Engineer: The target is a STAS domain-containing protein from Neiella: MKMNWQDSALVTELTKQGNRWLLAGAFDRFSLMSVWPQLKALPTGSDITLDLQKLGRVDSAGLAGLVQLRIKAEQQQVALNFENVPQQLCHMAHLFNVDVLLALPRQNTSEVENS

The starting antibody Fv is: VH: EVKLHQSGAELVNPGASVKISCKAPGYISILLPMEWVKQRPGHGLEWIGEIWPFVDLANYNEKFKDKATFTADTSSNTAYMQLSSLTSDDSAVYYCAKFDFLYWGQGTTVTVSS VL: DIELTQSPSSMYASLGERVTITCKASQDISNQLNWFQQKPGKSPKTLIYHANLLKDGVPSRFSGSGSGQDYSLIISSLEFEDMGIYYCLQDGSYPFTFGGGTKLELK

Analyst: All structures and binding effects here are predictions rather than measurements, and may be mistaken.

Engineer: Numbering each chain sequentially, is there any binding benefit from light Q32K?

Analyst: None, it's a predicted liability. Light Gln32 only grazes target Lys40, Ala41 and Lys72. Another positive charge beside two lysines may be repelled, though the variant has no reliable pose to confirm that.

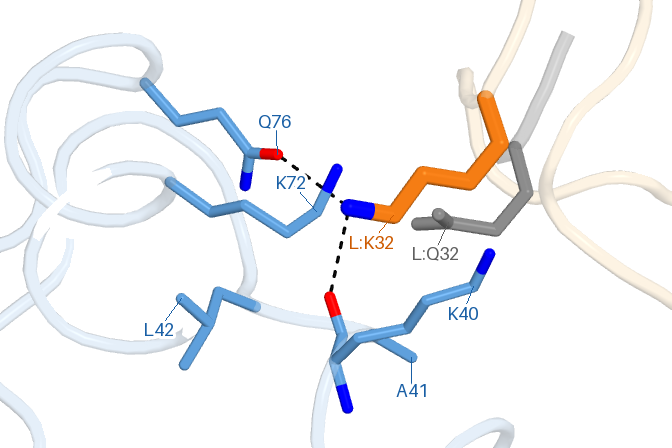
Light Q32K, with the old side chain gray, the new one orange, and target Lys40, Ala41 and Lys72 blue. Only one of the repeated predictions is pictured each time, with dashes for its possible hydrogen bonds; the description keeps to bonds found in a majority of the models.

Engineer: Is the heavy L32D and P33I variant going to bind worse?

Analyst: Yes, it's predicted to. Heavy Leu32 rests against target Val67, Gln68 and Ile71, and heavy Pro33 against that same glutamine. Aspartate probably suits this partly hydrophobic helix face poorly, but the new pose is uncertain and either change could be responsible.

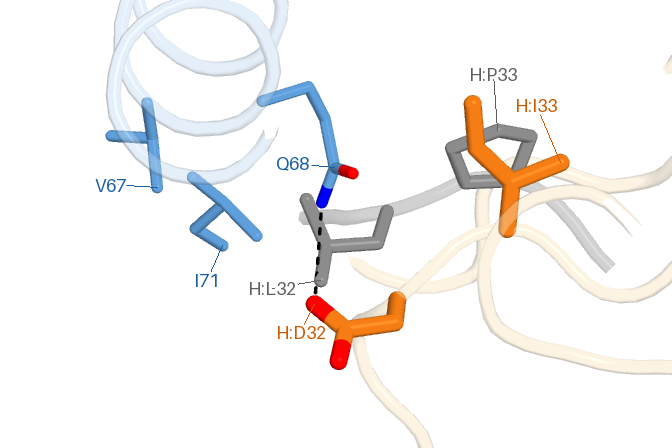
Heavy L32D and P33I with target Val67, Gln68 and Ile71.

Engineer: Briefly: heavy V55I with light Y94N, and binding?

Analyst: The pair is expected to impair it. Heavy Val55 fits against target Ser60 and Ala61 while its backbone hydrogen-bonds to target Arg29, and light Tyr94 touches target Pro37. Without a dependable pose, I can only suggest that isoleucine crowds its site or asparagine gives up the ring contact.

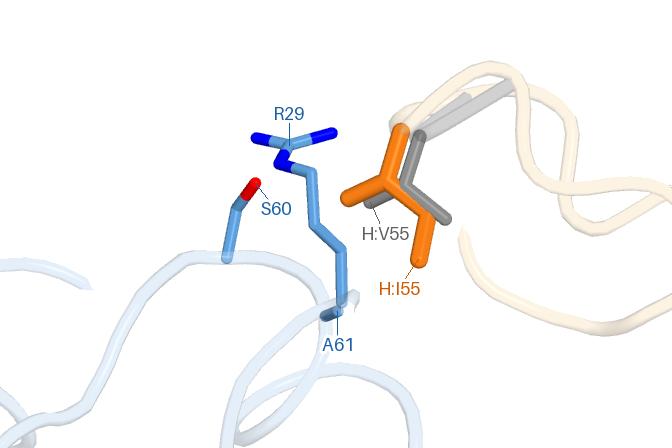
Heavy V55I with target Arg29, Ser60 and Ala61.

Engineer: Any benefit from heavy L31F with W52F?

Analyst: None, modelled binding weakens. Heavy Leu31 meets target Ala64 and Val67, while heavy Trp52 spans target Leu32, Met33, Trp36, Ala64, Gly65 and Gln68. A smaller ring at 52 might underfill that site, but the new contacts are unresolved and neither change is isolated.

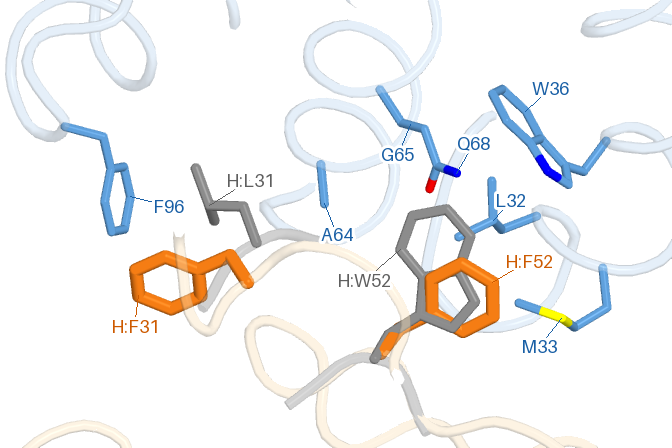
Heavy W52F and L31F, overlaid on the baseline pose, with target Met33, Trp36, Ala64 and Phe96.

Engineer: Is heavy V55E going to bind worse?

Analyst: Yes, by prediction. Target Arg29 might seem to invite an acid, but its bond is to the heavy Val55 backbone. The side chain lies against target Ser60 and Ala61, where something longer may not fit. The glutamate can't be placed with confidence.

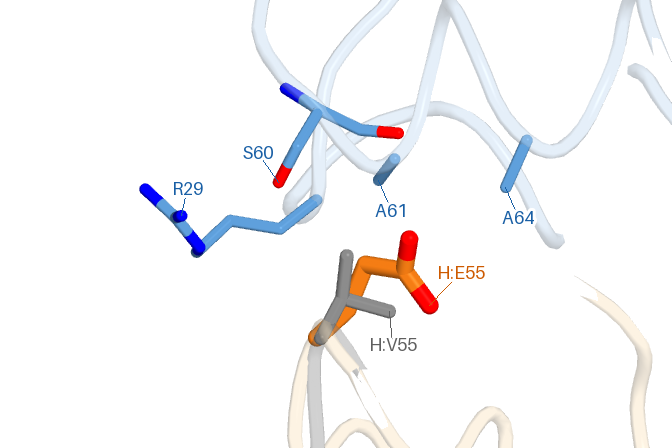
Heavy V55E with target Arg29, Ser60, Ala61 and Ala64.

Engineer: Briefly: heavy L31Y and binding?

Analyst: A predicted improvement, so this becomes the baseline. Leucine touches target Ala64 and Val67. Tyrosine keeps Val67, reaches target Val98 and hydrogen-bonds to the backbone of target Phe96. The gain plausibly comes from a ring that preserves hydrophobic packing while carrying a hydroxyl out to a polar partner.

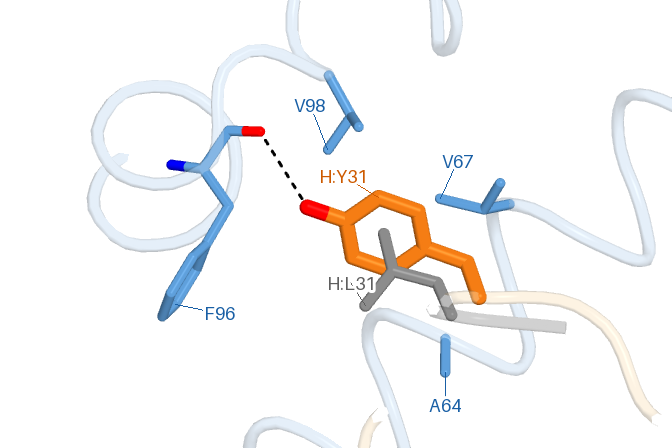
Heavy L31Y with target Ala64, Val67, Phe96 and Val98.

Engineer: Any benefit from heavy I28L with light Y94W?

Analyst: None, it's a large predicted liability. Heavy Ile28 skims target Val67, Ile71, Val98 and Leu101, and light Tyr94 now lies against target Met33 and Pro37. Tryptophan may be too bulky there, but no trustworthy pose emerges to explain the loss.

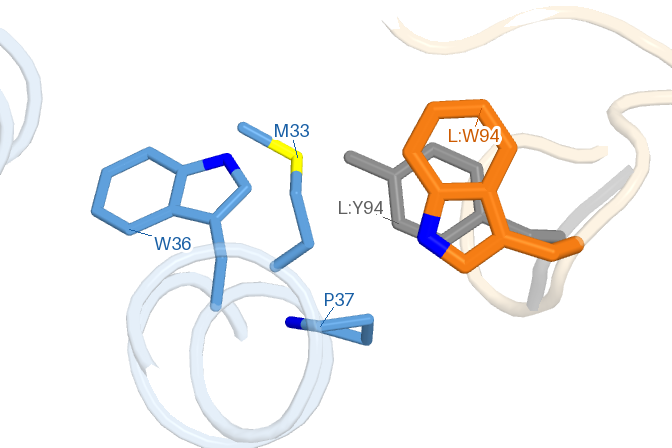
Light Y94W, overlaid on the baseline pose, with target Met33, Trp36 and Pro37.

Engineer: Will heavy N59I bind the target worse?

Analyst: Yes, in the prediction. Both asparagine and isoleucine contact target Met33, so the contacts don't explain the drop.

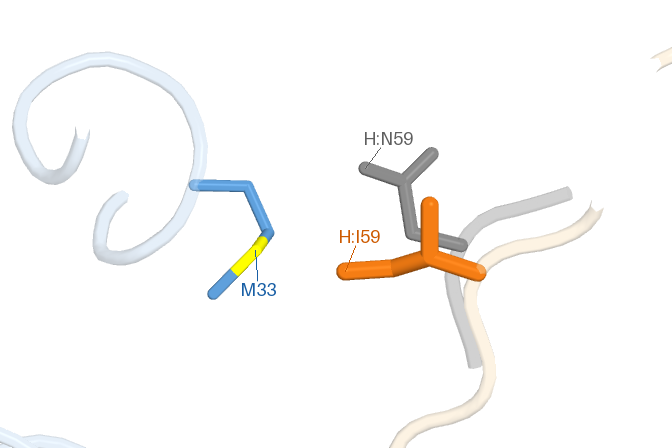
Heavy N59I with target Met33.

Engineer: In short, what do heavy I28K and light Y94L do to binding?

Analyst: They're predicted to impair it severely. Lysine would bring charge to the hydrophobic patch around target Val67 and Leu101, and leucine removes the ring lying on target Met33 and Pro37. Either could hurt, but the resulting geometry is unclear.

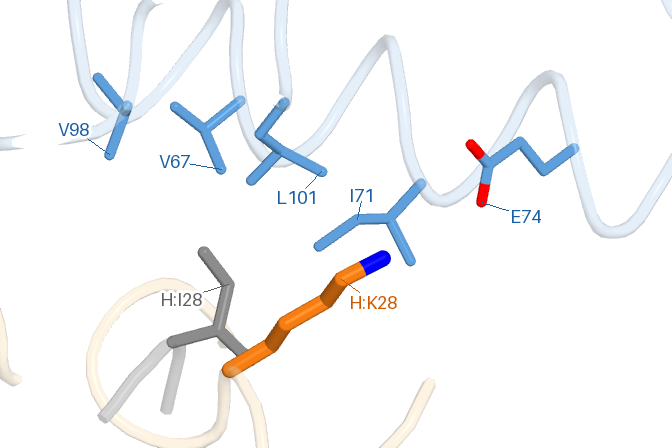
Heavy I28K with target Val67, Ile71, Glu74, Val98 and Leu101.

Engineer: Any benefit from heavy L32D with light Y94T?

Analyst: None, computed binding is much worse. Heavy Asp32 hydrogen-bonds to target Gln68 but lacks leucine's contact with target Ile71. Light Thr94 holds no steady contact, and heavy Pro33 slips off Gln68, although heavy Tyr31 picks up target Ala64. The lost packing apparently outweighs these gains.

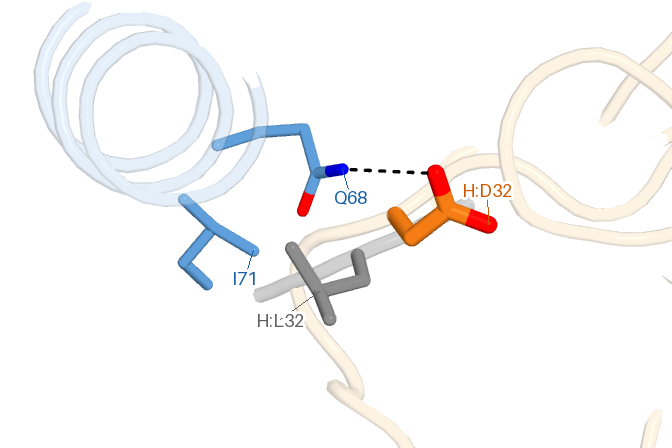
Heavy L32D with target Gln68 and Ile71.

Engineer: Is heavy L57F with light L53F going to bind worse?

Analyst: Yes, far worse as modelled. Heavy Leu57 sits against target Arg29 and Met33, and light Leu53 against target Thr44 and Gln76. A rigid ring may overfill either site, though there's no reliable pose to check.

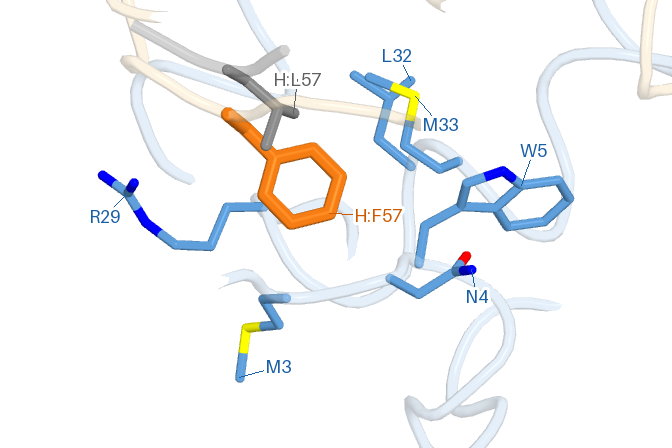
Heavy L57F with target Trp5, Arg29, Leu32 and Met33.

Engineer: Briefly: heavy L57V with F99Y, and binding?

Analyst: A steep predicted decline. Valine may fall short of target Arg29 and Met33, while tyrosine adds a hydroxyl where heavy Phe99 meets the nonpolar target Ile71. Both ideas are tentative because the variant's placement is uncertain.

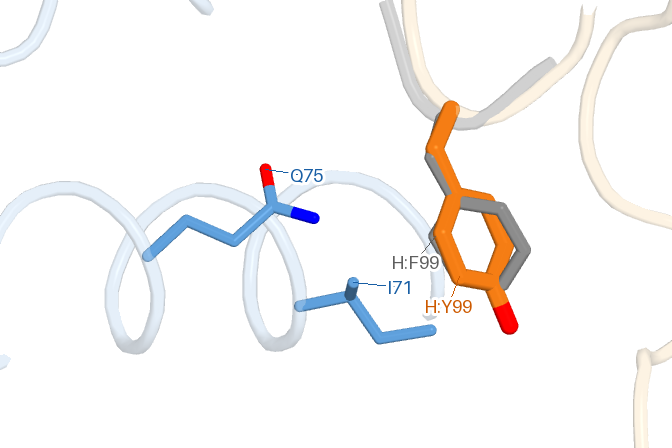
Heavy F99Y, overlaid on the baseline pose, with target Ile71 and Gln75.

Engineer: Any benefit from heavy E50D with W52V?

Analyst: None, a major loss is expected. Heavy Glu50 only brushes target Met33, whereas heavy Trp52 covers a broad surface that valine could hardly fill. That fits the earlier W52F result, but both variants carry a second change and lack a convincing pose.

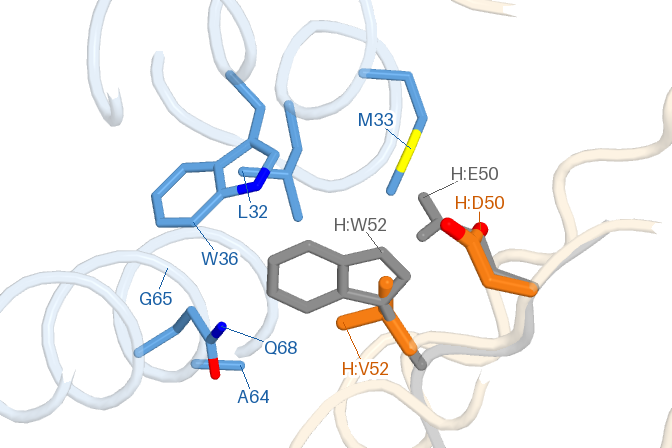
Heavy W52V and E50D, overlaid on the baseline pose, with target Met33, Trp36, Ala64 and Gln68.

Engineer: Will heavy D56K with light Y49T bind worse?

Analyst: Yes, that's the prediction. Light Tyr49, a framework residue, leans on target Gln75 and hydrogen-bonds to its backbone, while threonine makes no lasting contact. Heavy 56 hardly reaches target Arg29 either way. Elsewhere, light His50 loses its bond to the target Leu42 backbone, and heavy Tyr27 gains one to the target Phe96 backbone. Lost reach at light 49 may matter, but it isn't isolated.

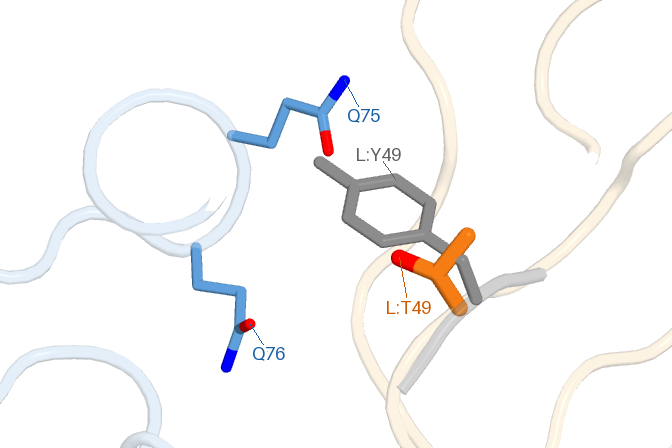
Light Y49T with target Gln75 and Gln76.

Engineer: Briefly: light H50T with F96W, and binding?

Analyst: A large predicted improvement, and both join heavy L31Y in the baseline. Light Phe96 scarcely reaches target Lys40, whereas tryptophan settles against target Pro37. Light Thr50 keeps contact with target Gln76 but gives up histidine's hydrogen bonds to target Thr44 and the Leu42 backbone. Light Gln32 also gains a hydrogen bond to Lys40. Aromatic rings pack well on proline, which may help, but the credit belongs to the pair.

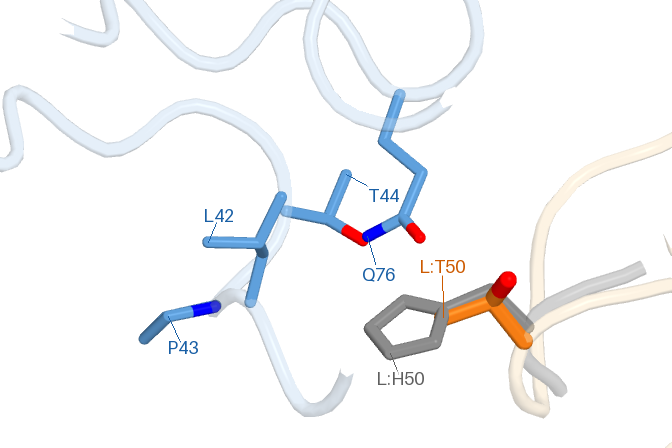
Light H50T with target Leu42, Pro43, Thr44 and Gln76.

Engineer: Any benefit from light G92L with Y94N?

Analyst: None, it's a serious liability in the prediction. Light Leu92 touches target Pro37 more fully than glycine does, but light Asn94 lets go of target Met33 and Pro37. Light Gln32 loses target Lys40 and Ala41, and heavy Phe99 loses target Gln75. New contacts from heavy Tyr27 and Ile28 apparently don't compensate.

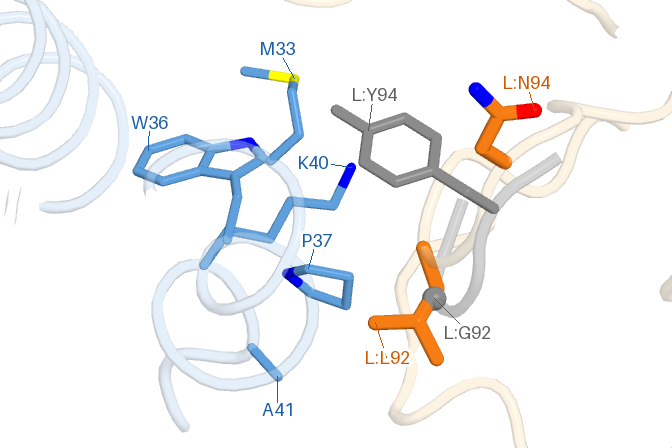
Light Y94N and G92L with target Met33, Pro37, Lys40 and Ala41.

Engineer: Is heavy P33S with F99L going to bind worse?

Analyst: No, it's predicted to bind better, and both changes are kept. Heavy Pro33 simply rests on target Gln68, whereas serine hydrogen-bonds to it through backbone and side chain. Serine offers an NH and a hydroxyl that proline lacks, which may contribute. Heavy Leu99 retains target Ile71 but drops Gln75. Heavy Ile28 also gains packing with target Val67 and Leu101, and heavy Phe54 with target Ser60. The two changes' effects can't be separated.

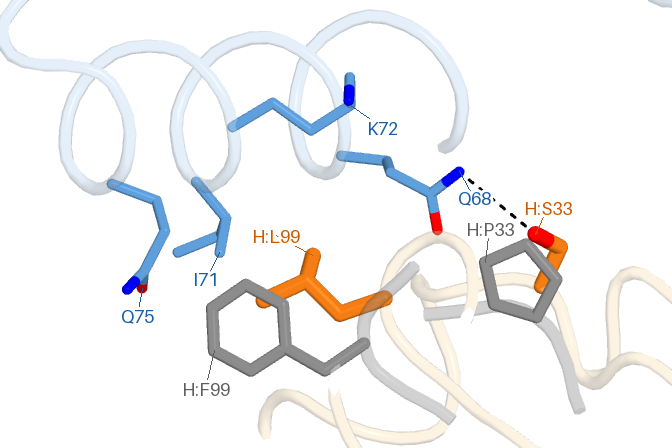
Heavy F99L and P33S with target Gln68, Ile71, Lys72 and Gln75.

Engineer: Which design is best overall?

Analyst: The one combining heavy L31Y, P33S and F99L with light H50T and F96W. It has a confidently modelled interface and far better predicted binding than the start: VH: EVKLHQSGAELVNPGASVKISCKAPGYISIYLSMEWVKQRPGHGLEWIGEIWPFVDLANYNEKFKDKATFTADTSSNTAYMQLSSLTSDDSAVYYCAKLDFLYWGQGTTVTVSS VL: DIELTQSPSSMYASLGERVTITCKASQDISNQLNWFQQKPGKSPKTLIYTANLLKDGVPSRFSGSGSGQDYSLIISSLEFEDMGIYYCLQDGSYPWTFGGGTKLELK

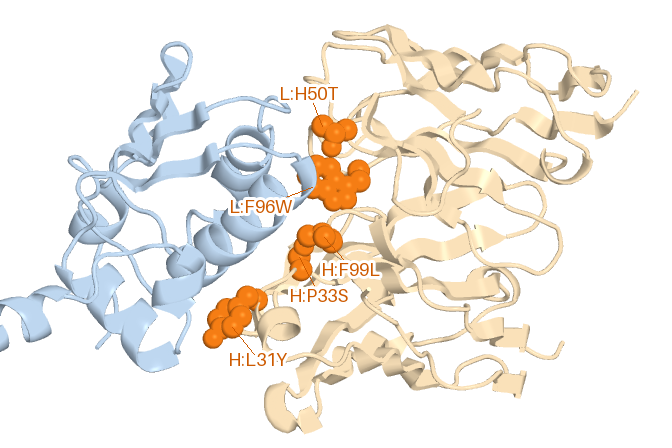
The final complex, with the target pale blue, the binder pale orange and the changed side chains as orange spheres.

Engineer: So what does this target want from a binder?

Analyst: The predictions favor hydrophobic packing edged with polar bonds. On the heavy chain, that means a broad Trp52 between target Trp36 and Ala64, aliphatic Ile28, Leu32 and Leu99 around target Ile71, and a small hydrogen-bonding Ser33 at target Gln68. Heavy Tyr31, the only gain shown by a single change, ends up against target Ala64, Val67 and Val98, without its earlier hydrogen bond.

On the light chain, they favor aromatic Tyr94 and Trp96 around target Pro37, Tyr49 at target Gln75 and a compact Thr50 at target Gln76. Acids suit the target's lysines, with light Asp91 pairing with Lys40, and heavy Asp100 with Lys40 and Lys72.

They disfavor lysine at light 32, glutamate at heavy 55 and isoleucine at heavy 59. On the evidence of paired changes only, they also argue against charge at heavy 28 or 32, resizing heavy Leu57, and replacing heavy Trp52 or light Tyr94.